Designing a minibinder for 5-oxoprolinase subunit A

The starting design is a 66-residue minibinder whose two helices rest against a loop-rich surface of its target, 5-oxoprolinase subunit A from Corynebacterium glutamicum. Every structure and binding outcome described here is computed, not measured.

Target sequence: MTTIDLNSDLGESYGSWVMGNDVAVLDLVSSANIACGFHAGDATVLFKTVRAAHARHVRIGAHIGYNDIAGFGRRNLDVAHDDLVAETIYQIGAIQAAAKASGAVVEYVKPHGALYNTIAVDEAQAAAVIEGIKLVNPELSLMALAGSQIVEQARAAGLQVEQETFADRAYTADGQLVSRKLPGAVLHDPETAARQALAFATGQPITAITGESVLVDANSICVHGDNPQALALVEKIVTTLAAHEVQVSHAR

Starting binder sequence: SAEELKEEIQKAWQEIKDLDDDAYRDPNTTPEEREARNNRITALNLQIQYLLYQLYEYYQRYQRQQ

Predicted structure:
Amino acid sequence: MTTIDLNSDLGESYGSWVMGNDVAVLDLVSSANIACGFHAGDATVLFKTVRAAHARHVRIGAHIGYNDIAGFGRRNLDVAHDDLVAETIYQIGAIQAAAKASGAVVEYVKPHGALYNTIAVDEAQAAAVIEGIKLVNPELSLMALAGSQIVEQARAAGLQVEQETFADRAYTADGQLVSRKLPGAVLHDPETAARQALAFATGQPITAITGESVLVDANSICVHGDNPQALALVEKIVTTLAAHEVQVSHAR
Amino acid sequence: SAEELKEEIQKAWQEIKDLDDDAYRDPNTTPEEREARNNRITALNLQIQYLLYQLYEYYQRYQRQQ
């Protein structure tokens, strides 16, 4: 049986300010990256989102960010090693408590925004995140950008790593994400995004923006549910995978 | 309208993602450029929060009219 994990960012509402449609997304994905309160979310949103994911048998991941509510975790911050270690531990601890209270467990960590991007190239920031994860629970896996330097850095440090790819983004011939500034960087056609998702799920090459075949290792595919067009794209991905006997599952 | 608010939110959100992506791709960013980028991201996030509040108020008025 061929399986692939689909993941999405959830729990990013804050008080009365709602972002996205978490319930609709939870019905379609196998893993949920749940905001831990530093970049988005609050205690109530975190707890409700964990319970909703658990009730749907969706795997729960700590979606940790820089301490940056004002920038939604997308500001490029210079955080000292010991502070980033502590911030990593704090956020994992918060969601672990909510999960325990719900009879669930947290199984992985996926960083958010600027932290996600920074650790893909900054070995010092990556080391702090890796240390924080290991101090909490070295059995937690790290979900990180496929083909980035943190993949090998984290593995060398003893963590399991899940390589993440994106169905709705164009790739270069070298297997890197195309800059968001360039035309064609975001794939809006559901059929095109679904074919790319299928290629990731079956270990087949994708088509780079320049036309070449390129192989990108994928353990999980990120999808978005923050608007109706994004949900329609996810639904197309799910039906396409099912039509080719690929099961959406986090089973390892 | 609610649709216009949603479009403005998406535009601002997209600009934040683009700014974040730029930070990842430019190893020669000066401290002053980093500060300016971060200030722009803060301003855009405040705009999004304000637009979300307007959207919430729009739906509350609709609910009361039902």
């Amino acid at each position: 049986m061929t399986t692939i994990d689909l993941n999405s960012d959830l729990g990013e509402s804050y008080g009365s300010w709602v972002m996205g449609n978490d319930v609709a997304v939870l019905d379609l994905v196998s893993s949920a990256n749940i905001a831990c309160g530093f970049h988005a979310g609050d205690a109530t949103v975190l707890f409700k989102t964990v319970r909703a994911a658990h009730a749907r048998h969706v795997r729960i991941g700590a979606h940790i960010g820089y301490n940056d509510i004002a920038g939604f975790g997308r500001r490029n911050l210079d955080v000292a090693h010991d502070d980033l270690v502590a911030e990593t531990i704090y956020q994992i601890g918060a969601i672990q408590a909510a999960a325990k209270a719900s009879g669930a467990v947290v199984e992985y960590v996926k960083p958010h925004g600027a932290l996600y991007n920074t650790i893909a190239v900054d070995e010092a920031q990556a080391a702090a995140v890796i240390e924080g994860i290991k101090l909490v629970n070295p059995e937690l896996s790290l979900m990180a950008l496929a083909g980035s330097q943190i993949v090998e850095q984290a593995r060398a440090a003893g963590l399991q790593v899940e390589q993440e790819t994106f169905a709705d983004r164009a790739y270069t011939a070298d297997g890197q994400l195309v800059s968001r500034k360039l035309p064609g960087a975001v794939l809006h056609d559901p059929e095109t995004a679904a074919r790319q998702a299928l290629a990731f799920a079956t270990g087949q090459p994708i088509t780079a923006i320049t036309g070449e075949s390129v192989l990108v290792d994928a353990n999980s595919i990120c999808v978005h549910g923050d608007n109706p067009q994004a949900l329609a794209l996810v639904e197309k991905i799910v039906t396409t995978l099912a039509a080719h006997e690929v099961q959406v599952s986090h089973a390892r | 309208s609610a649709e216009e608010l949603k479009e403005e939110i998406q535009k601002a959100w997209q600009e934040i993602k683009d700014l974040d992506d730029d930070a990842y791709r430019d190893p020669n960013t000066t401290p002053e450029e980093r500060e300016a980028r971060n200030n722009r991201i803060t301003a855009l996030n405040l705009q999004i929060q304000y637009l979300l509040y307007q959207l919430y108020e729009y739906y509350q008025r609709y609910q009361r009219q039902q």

On the binder's first helix, W13 lies against target F72, and I16 against target R74. Binder D20 forms a salt bridge with R74 and hydrogen bonds to target N117 and the backbone of target A114. Further along, binder D21, D22 and R25 meet the target loop spanning L177 to K181. On the second helix, binder R34, N38, I41, T42 and N45 follow the target loop from I69 to L77.

Each step makes substitutions in the binder and compares the result with the reference, the best design so far.

Step 1. Q: True or false: compared with the starting design, W13Q+D22Q changes binding to the target very little. A: False; predicted binding deteriorates sharply. In the reference, binder W13 rests on target F72, and binder D22 forms a salt bridge with target K181. Glutamine offers neither an aromatic ring nor a negative charge. The variant has no reliable modelled placement, so we cannot tell which change matters more. The starting design remains the reference.

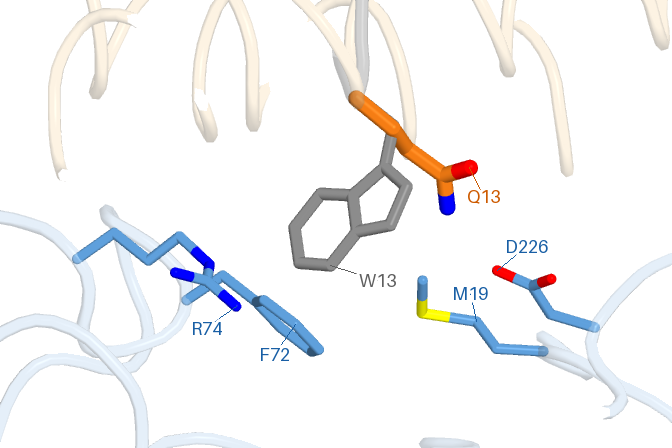
W13Q, with the variant laid onto the earlier design's pose near target M19, F72, R74 and D226; in the close-ups, old side chains are gray, new ones orange and target residues blue. The close-ups each come from a single predicted structure, whose polar contacts are dashed; the text goes by what most predictions agree on, which may be fewer bonds.

Step 2. Q: Would you expect D18E+R34Y to help this binder engage the target? A: No, it is predicted to hinder engagement severely. Binder D18 only grazes target R180, whereas binder R34 hydrogen bonds to target N76 and the backbone of N76 and L77. Tyrosine cannot reproduce arginine's flexible reach and spread of hydrogen bond donors. That makes R34Y the likelier culprit, although the substitutions are not separated and the variant's position on the target is uncertain. Neither is kept.

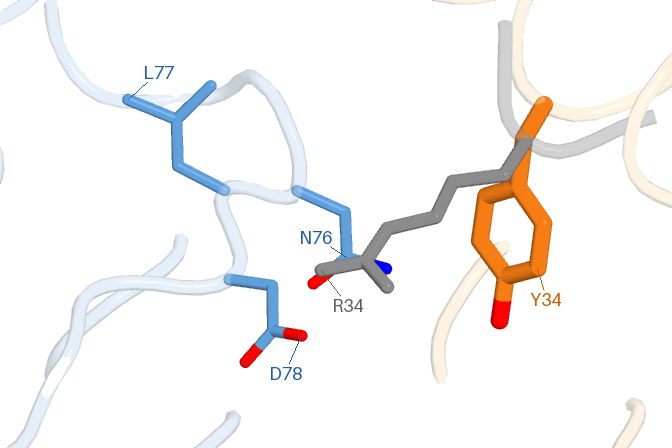
R34Y beside target N76, L77 and D78.

Step 3. Q: State whether D20E+Y53T is favourable or unfavourable for binding. A: Neither; it looks neutral in the prediction. Glutamate at binder position 20 preserves the salt bridge with target R74 and the hydrogen bonds to target A114 and N117, while its packing shifts from A114 to neighbouring G113. The site apparently has room for the longer acid. Binder position 53 has no consistent contact with either side chain, and binder A23 loses its contact with target N76. The reference stays as it is.

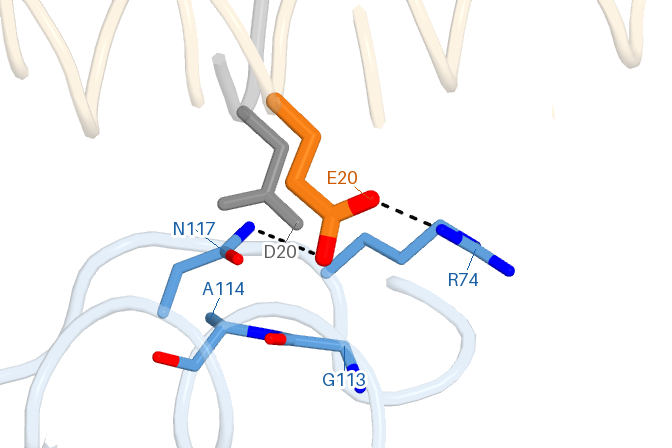
D20E among target R74, G113, A114 and N117.

Step 4. Q: State how D20S+R34M alters the interaction between the binder and the target. A: The predicted interaction is greatly diminished. Serine is uncharged and probably too short to reach across target R74, A114 and N117 as binder D20 does. Methionine at binder position 34 keeps some length but cannot donate arginine's hydrogen bonds to target N76 and L77. Each helix thus gives up a polar anchor, which may explain why no convincing pose emerges. The pair is dropped.

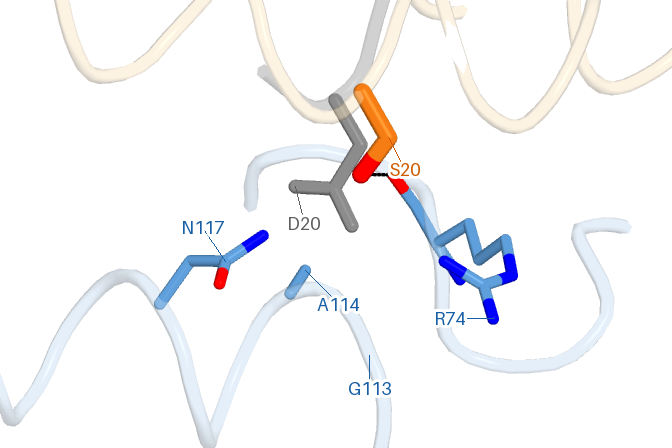
D20S with target R74, G113, A114 and N117.

Step 5. Q: True or false: W13D+Q49R makes the design a weaker binder of the target. A: False, it is predicted to become a stronger binder. Binder position 13 gives up its packing on target F72, and the new aspartate sits near the like charge of target D226. Binder Q49 has no consistent contact, and its replacement R49 only brushes target Y14, W17 and I69. These contacts do not explain the gain, but they show that the tryptophan is dispensable in this pairing. Both substitutions enter the new reference.

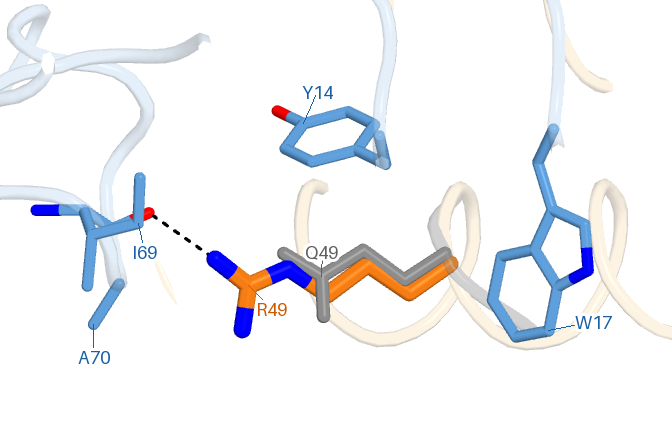
Q49R near target Y14, W17, I69 and A70.

Step 6. Q: True or false: compared with the reference, R25W+Y53F changes binding very little. A: False; modelled binding deteriorates. Binder R25 hydrogen bonds to the backbone of target L177 and packs against target S179, despite lying near the positive target R169. Tryptophan removes that like-charge pairing and packs on L177 and S179, but loses the hydrogen bond. Meanwhile, binder Y53 touches target W17 in this reference, and F53 does not hold that contact. Binder A23 also slips off target N76. Any of these losses could contribute, and the variant is set aside.

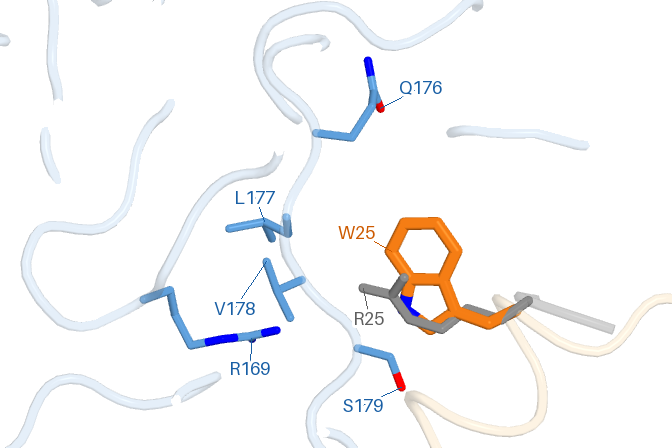
R25W beside target R169 and the Q176 to S179 stretch.

Step 7. Q: Would you expect R34L+R49W to help this binder engage the target? A: No, it should hinder engagement, according to the prediction. Binder L34 still packs on target N76, but the hydrogen bonds to target N76 and L77 disappear. Binder W49 merely skims target S13, replacing arginine's light contacts. Elsewhere, binder Y24 gains packing and a hydrogen bond with target T118, binder I48 meets target Y14, and binder A23 leaves N76. The gains evidently do not compensate, perhaps because this loop needs a hydrogen bond donor at binder position 34. The reference is unchanged.

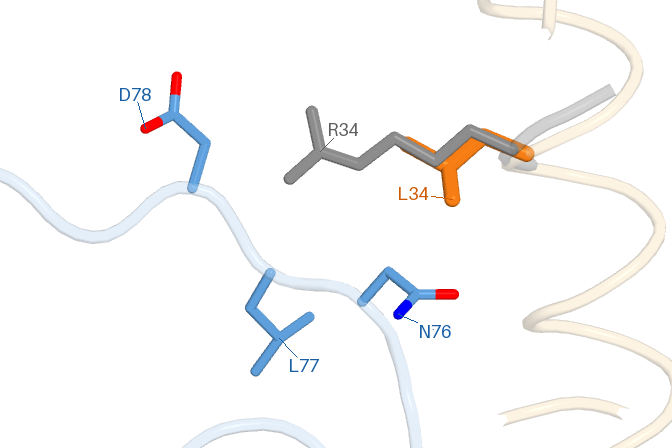
R34L next to target N76, L77 and D78.

Step 8. Q: State whether D20T+I41F is favourable or unfavourable for binding. A: Strongly unfavourable, as modelled. Threonine replaces binder D20, which reaches target R74, G113, A114 and N117, with a short, branched, neutral side chain. Binder I41 fits against target G71, R74 and R75, where a phenyl ring may be too bulky. No dependable pose is available to test either explanation, and both substitutions are discarded.

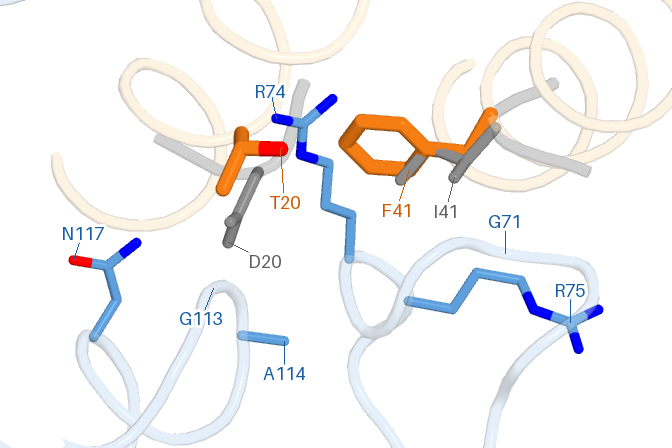
D20T+I41F with target G71, R74, R75, G113, A114 and N117.

Step 9. Q: State how R25Q+I41F alters the interaction between the binder and the target. A: The computed interaction is greatly diminished. Glutamine at binder position 25 can donate hydrogen bonds, but may fall short of the target L177 backbone. I41F now appears in a second variant that cannot be placed with confidence, which strengthens the suspicion of crowding against target G71, R74 and R75. It is never tried alone, however, so this remains an inference. Neither change is kept.

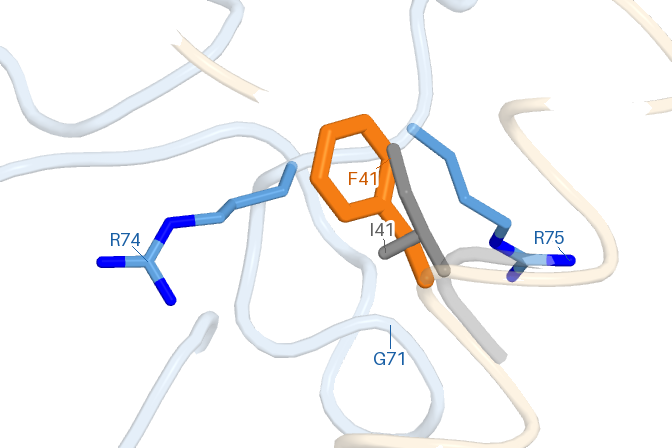
I41F against target G71, R74 and R75.

Step 10. Q: True or false: N38T+N45L makes the design a weaker binder of the target. A: True, it is predicted to become much weaker. Binder N38 packs on target R75 and hydrogen bonds to the backbone of target N76, while binder N45 bonds to the backbone of target I69 and A70. Asparagine suits loops, whose backbone groups often lack partners. Threonine is shorter and leucine has no polar group, so those bonds are probably lost, though the variant yields no trustworthy pose. The reference keeps its asparagines.

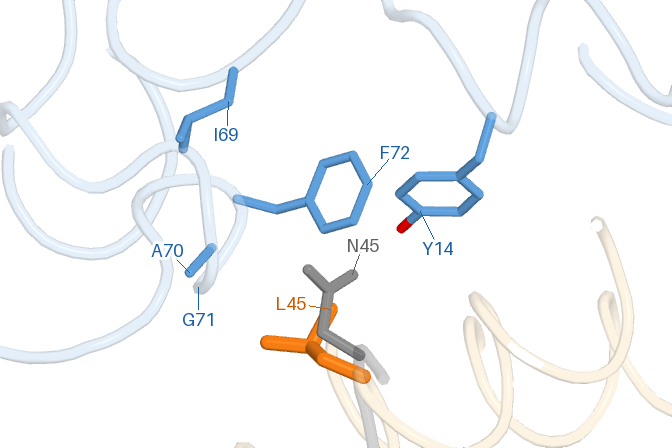
N45L near target Y14 and the I69 to F72 stretch.

Step 11. Q: True or false: compared with the reference, R25Y+N38E changes binding very little. A: False; predicted binding deteriorates greatly. Tyrosine puts a rigid ring where binder R25 reaches the target L177 backbone. Glutamate at binder position 38 might seem a good partner for target R75, but it lacks asparagine's hydrogen bond donor, which may be what the target N76 backbone needs. The placement is again too uncertain to confirm this, and the pair is dropped.

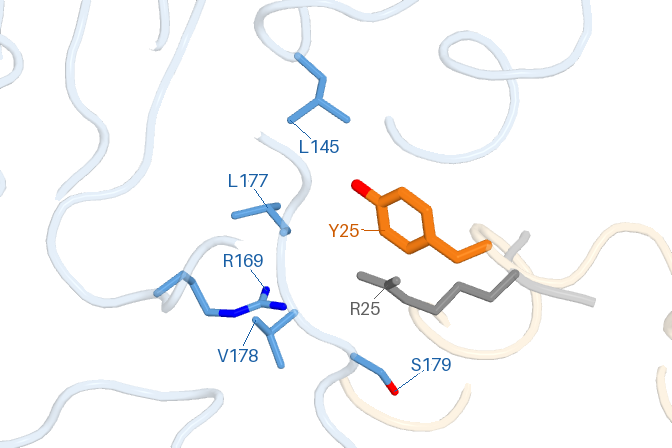
R25Y, with the variant laid onto the earlier design's pose near target L145, R169, L177, V178 and S179.

Step 12. Q: Would you expect I16S+Y59E to help this binder engage the target? A: Yes, it is predicted to help. Binder I16 only packs on target R74, whereas serine keeps that contact and adds a hydrogen bond. The salt bridge to R74 passes from binder D20 to binder D13, the aspartate introduced in step 5, although binder K17 now lies near R74's like charge. Binder position 59 has no lasting contact before or after. The rearrangement around R74 plausibly explains the gain, but an indirect effect of Y59E cannot be excluded. Both substitutions are carried into the new reference.

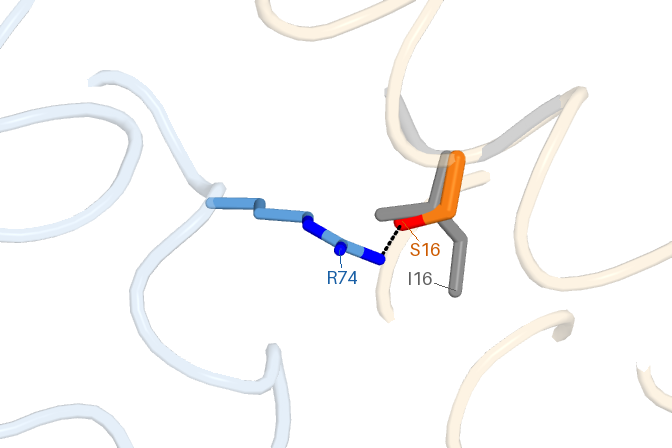
I16S beside target R74.

Step 13. Q: State whether D20M+Q63R is favourable or unfavourable for binding. A: Neither; the modelled effect looks neutral. Methionine at binder position 20 keeps the packing on target R74, G113 and A114, but loses the hydrogen bonds to A114 and target N117. Binder position 63 makes no regular contact either way. With D20 no longer supplying the salt bridge in this reference, filling the space may be enough. That would fit the tolerance of glutamate and the poor results of the pairs containing serine or threonine here. The reference retains D20 and Q63.

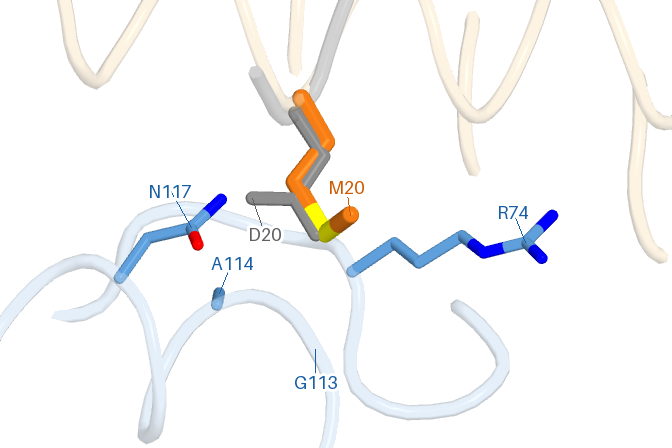
D20M among target R74, G113, A114 and N117.

Step 14. Q: State how Y24F+R49K alters the interaction between the binder and the target. A: It leaves the predicted interaction essentially unaltered. Binder Y24 packs on target N76, A114, N117 and T118 and hydrogen bonds to T118, while phenylalanine keeps only the N117 contact. Binder K49, however, packs on target W17 and bonds to the target I69 backbone, where arginine makes only glancing contact. Binder Y53 also gains target S16. Binder D18 loses its packing on target R180, binder D22 its salt bridge with target K181, and binder R34 a hydrogen bond to N76. Gains and losses may roughly cancel, and the reference stands.

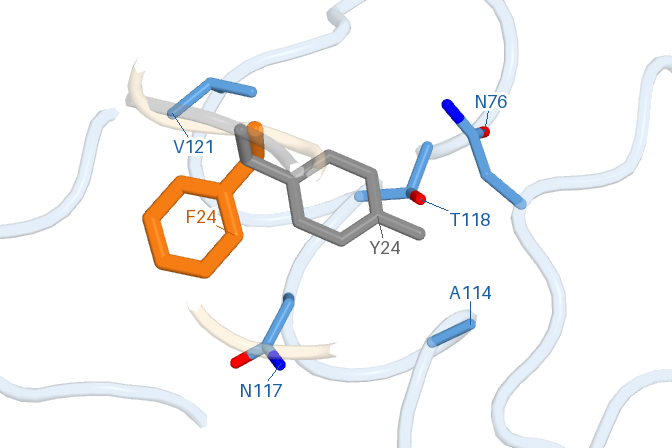
Y24F with target N76, A114, N117, T118 and V121.

Step 15. Q: True or false: L52A+Y56R makes the design a weaker binder of the target. A: False; its predicted binding barely shifts. Binder position 52 still touches target W17 as alanine, and binder position 56 still rests on target S16 as arginine. Such different side chains keep the same partners, suggesting that this edge of the interface is permissive. Neither substitution is adopted.

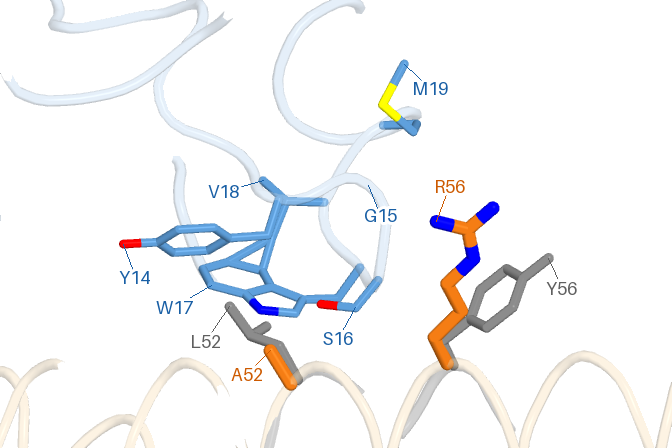
L52A+Y56R along the target stretch from Y14 to M19.

The best design overall is the reference from step 12, carrying W13D+I16S+Q49R+Y59E. It has a confidently modelled interface and is predicted to bind far better than the starting design.

Final binder sequence: SAEELKEEIQKADQESKDLDDDAYRDPNTTPEEREARNNRITALNLQIRYLLYQLYEYEQRYQRQQ

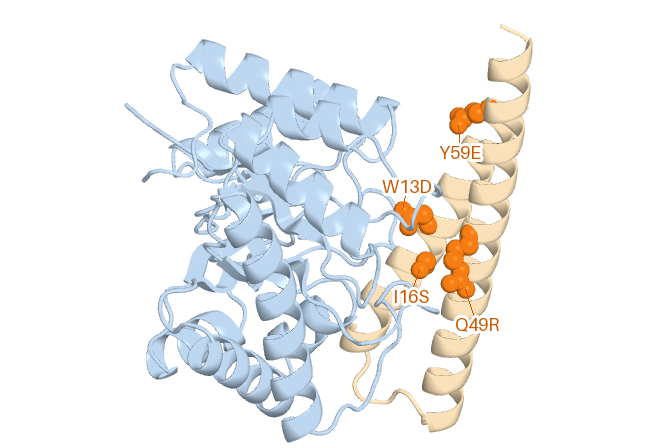
The whole final complex, with the target in pale blue, the binder in pale orange and the side chains that differ from the start as orange spheres.

What does this target want from a binder? The predictions favour polar side chains that reach its loop backbone: binder R34 and N38 at target N76, binder N45 at target I69 and A70, and binder R25 at target L177. Around target R74, they favour an acid at binder position 13, a small hydrogen bonding residue at 16 and a compact hydrophobic isoleucine at 41. Binder position 20 accepts aspartate, glutamate or, in the final setting, methionine. Binder D21 and D22 supply acids for target R169 and K181, and binder Y24 packs against the target helix around N117. Binder position 49 takes arginine or lysine, while 52 and 56 appear tolerant.

The predictions argue against aromatic or purely hydrophobic replacements for the backbone-binding residues, against serine or threonine at binder position 20, and against phenylalanine at 41. Because every step changes two positions together, these preferences are inferred from pairs of substitutions.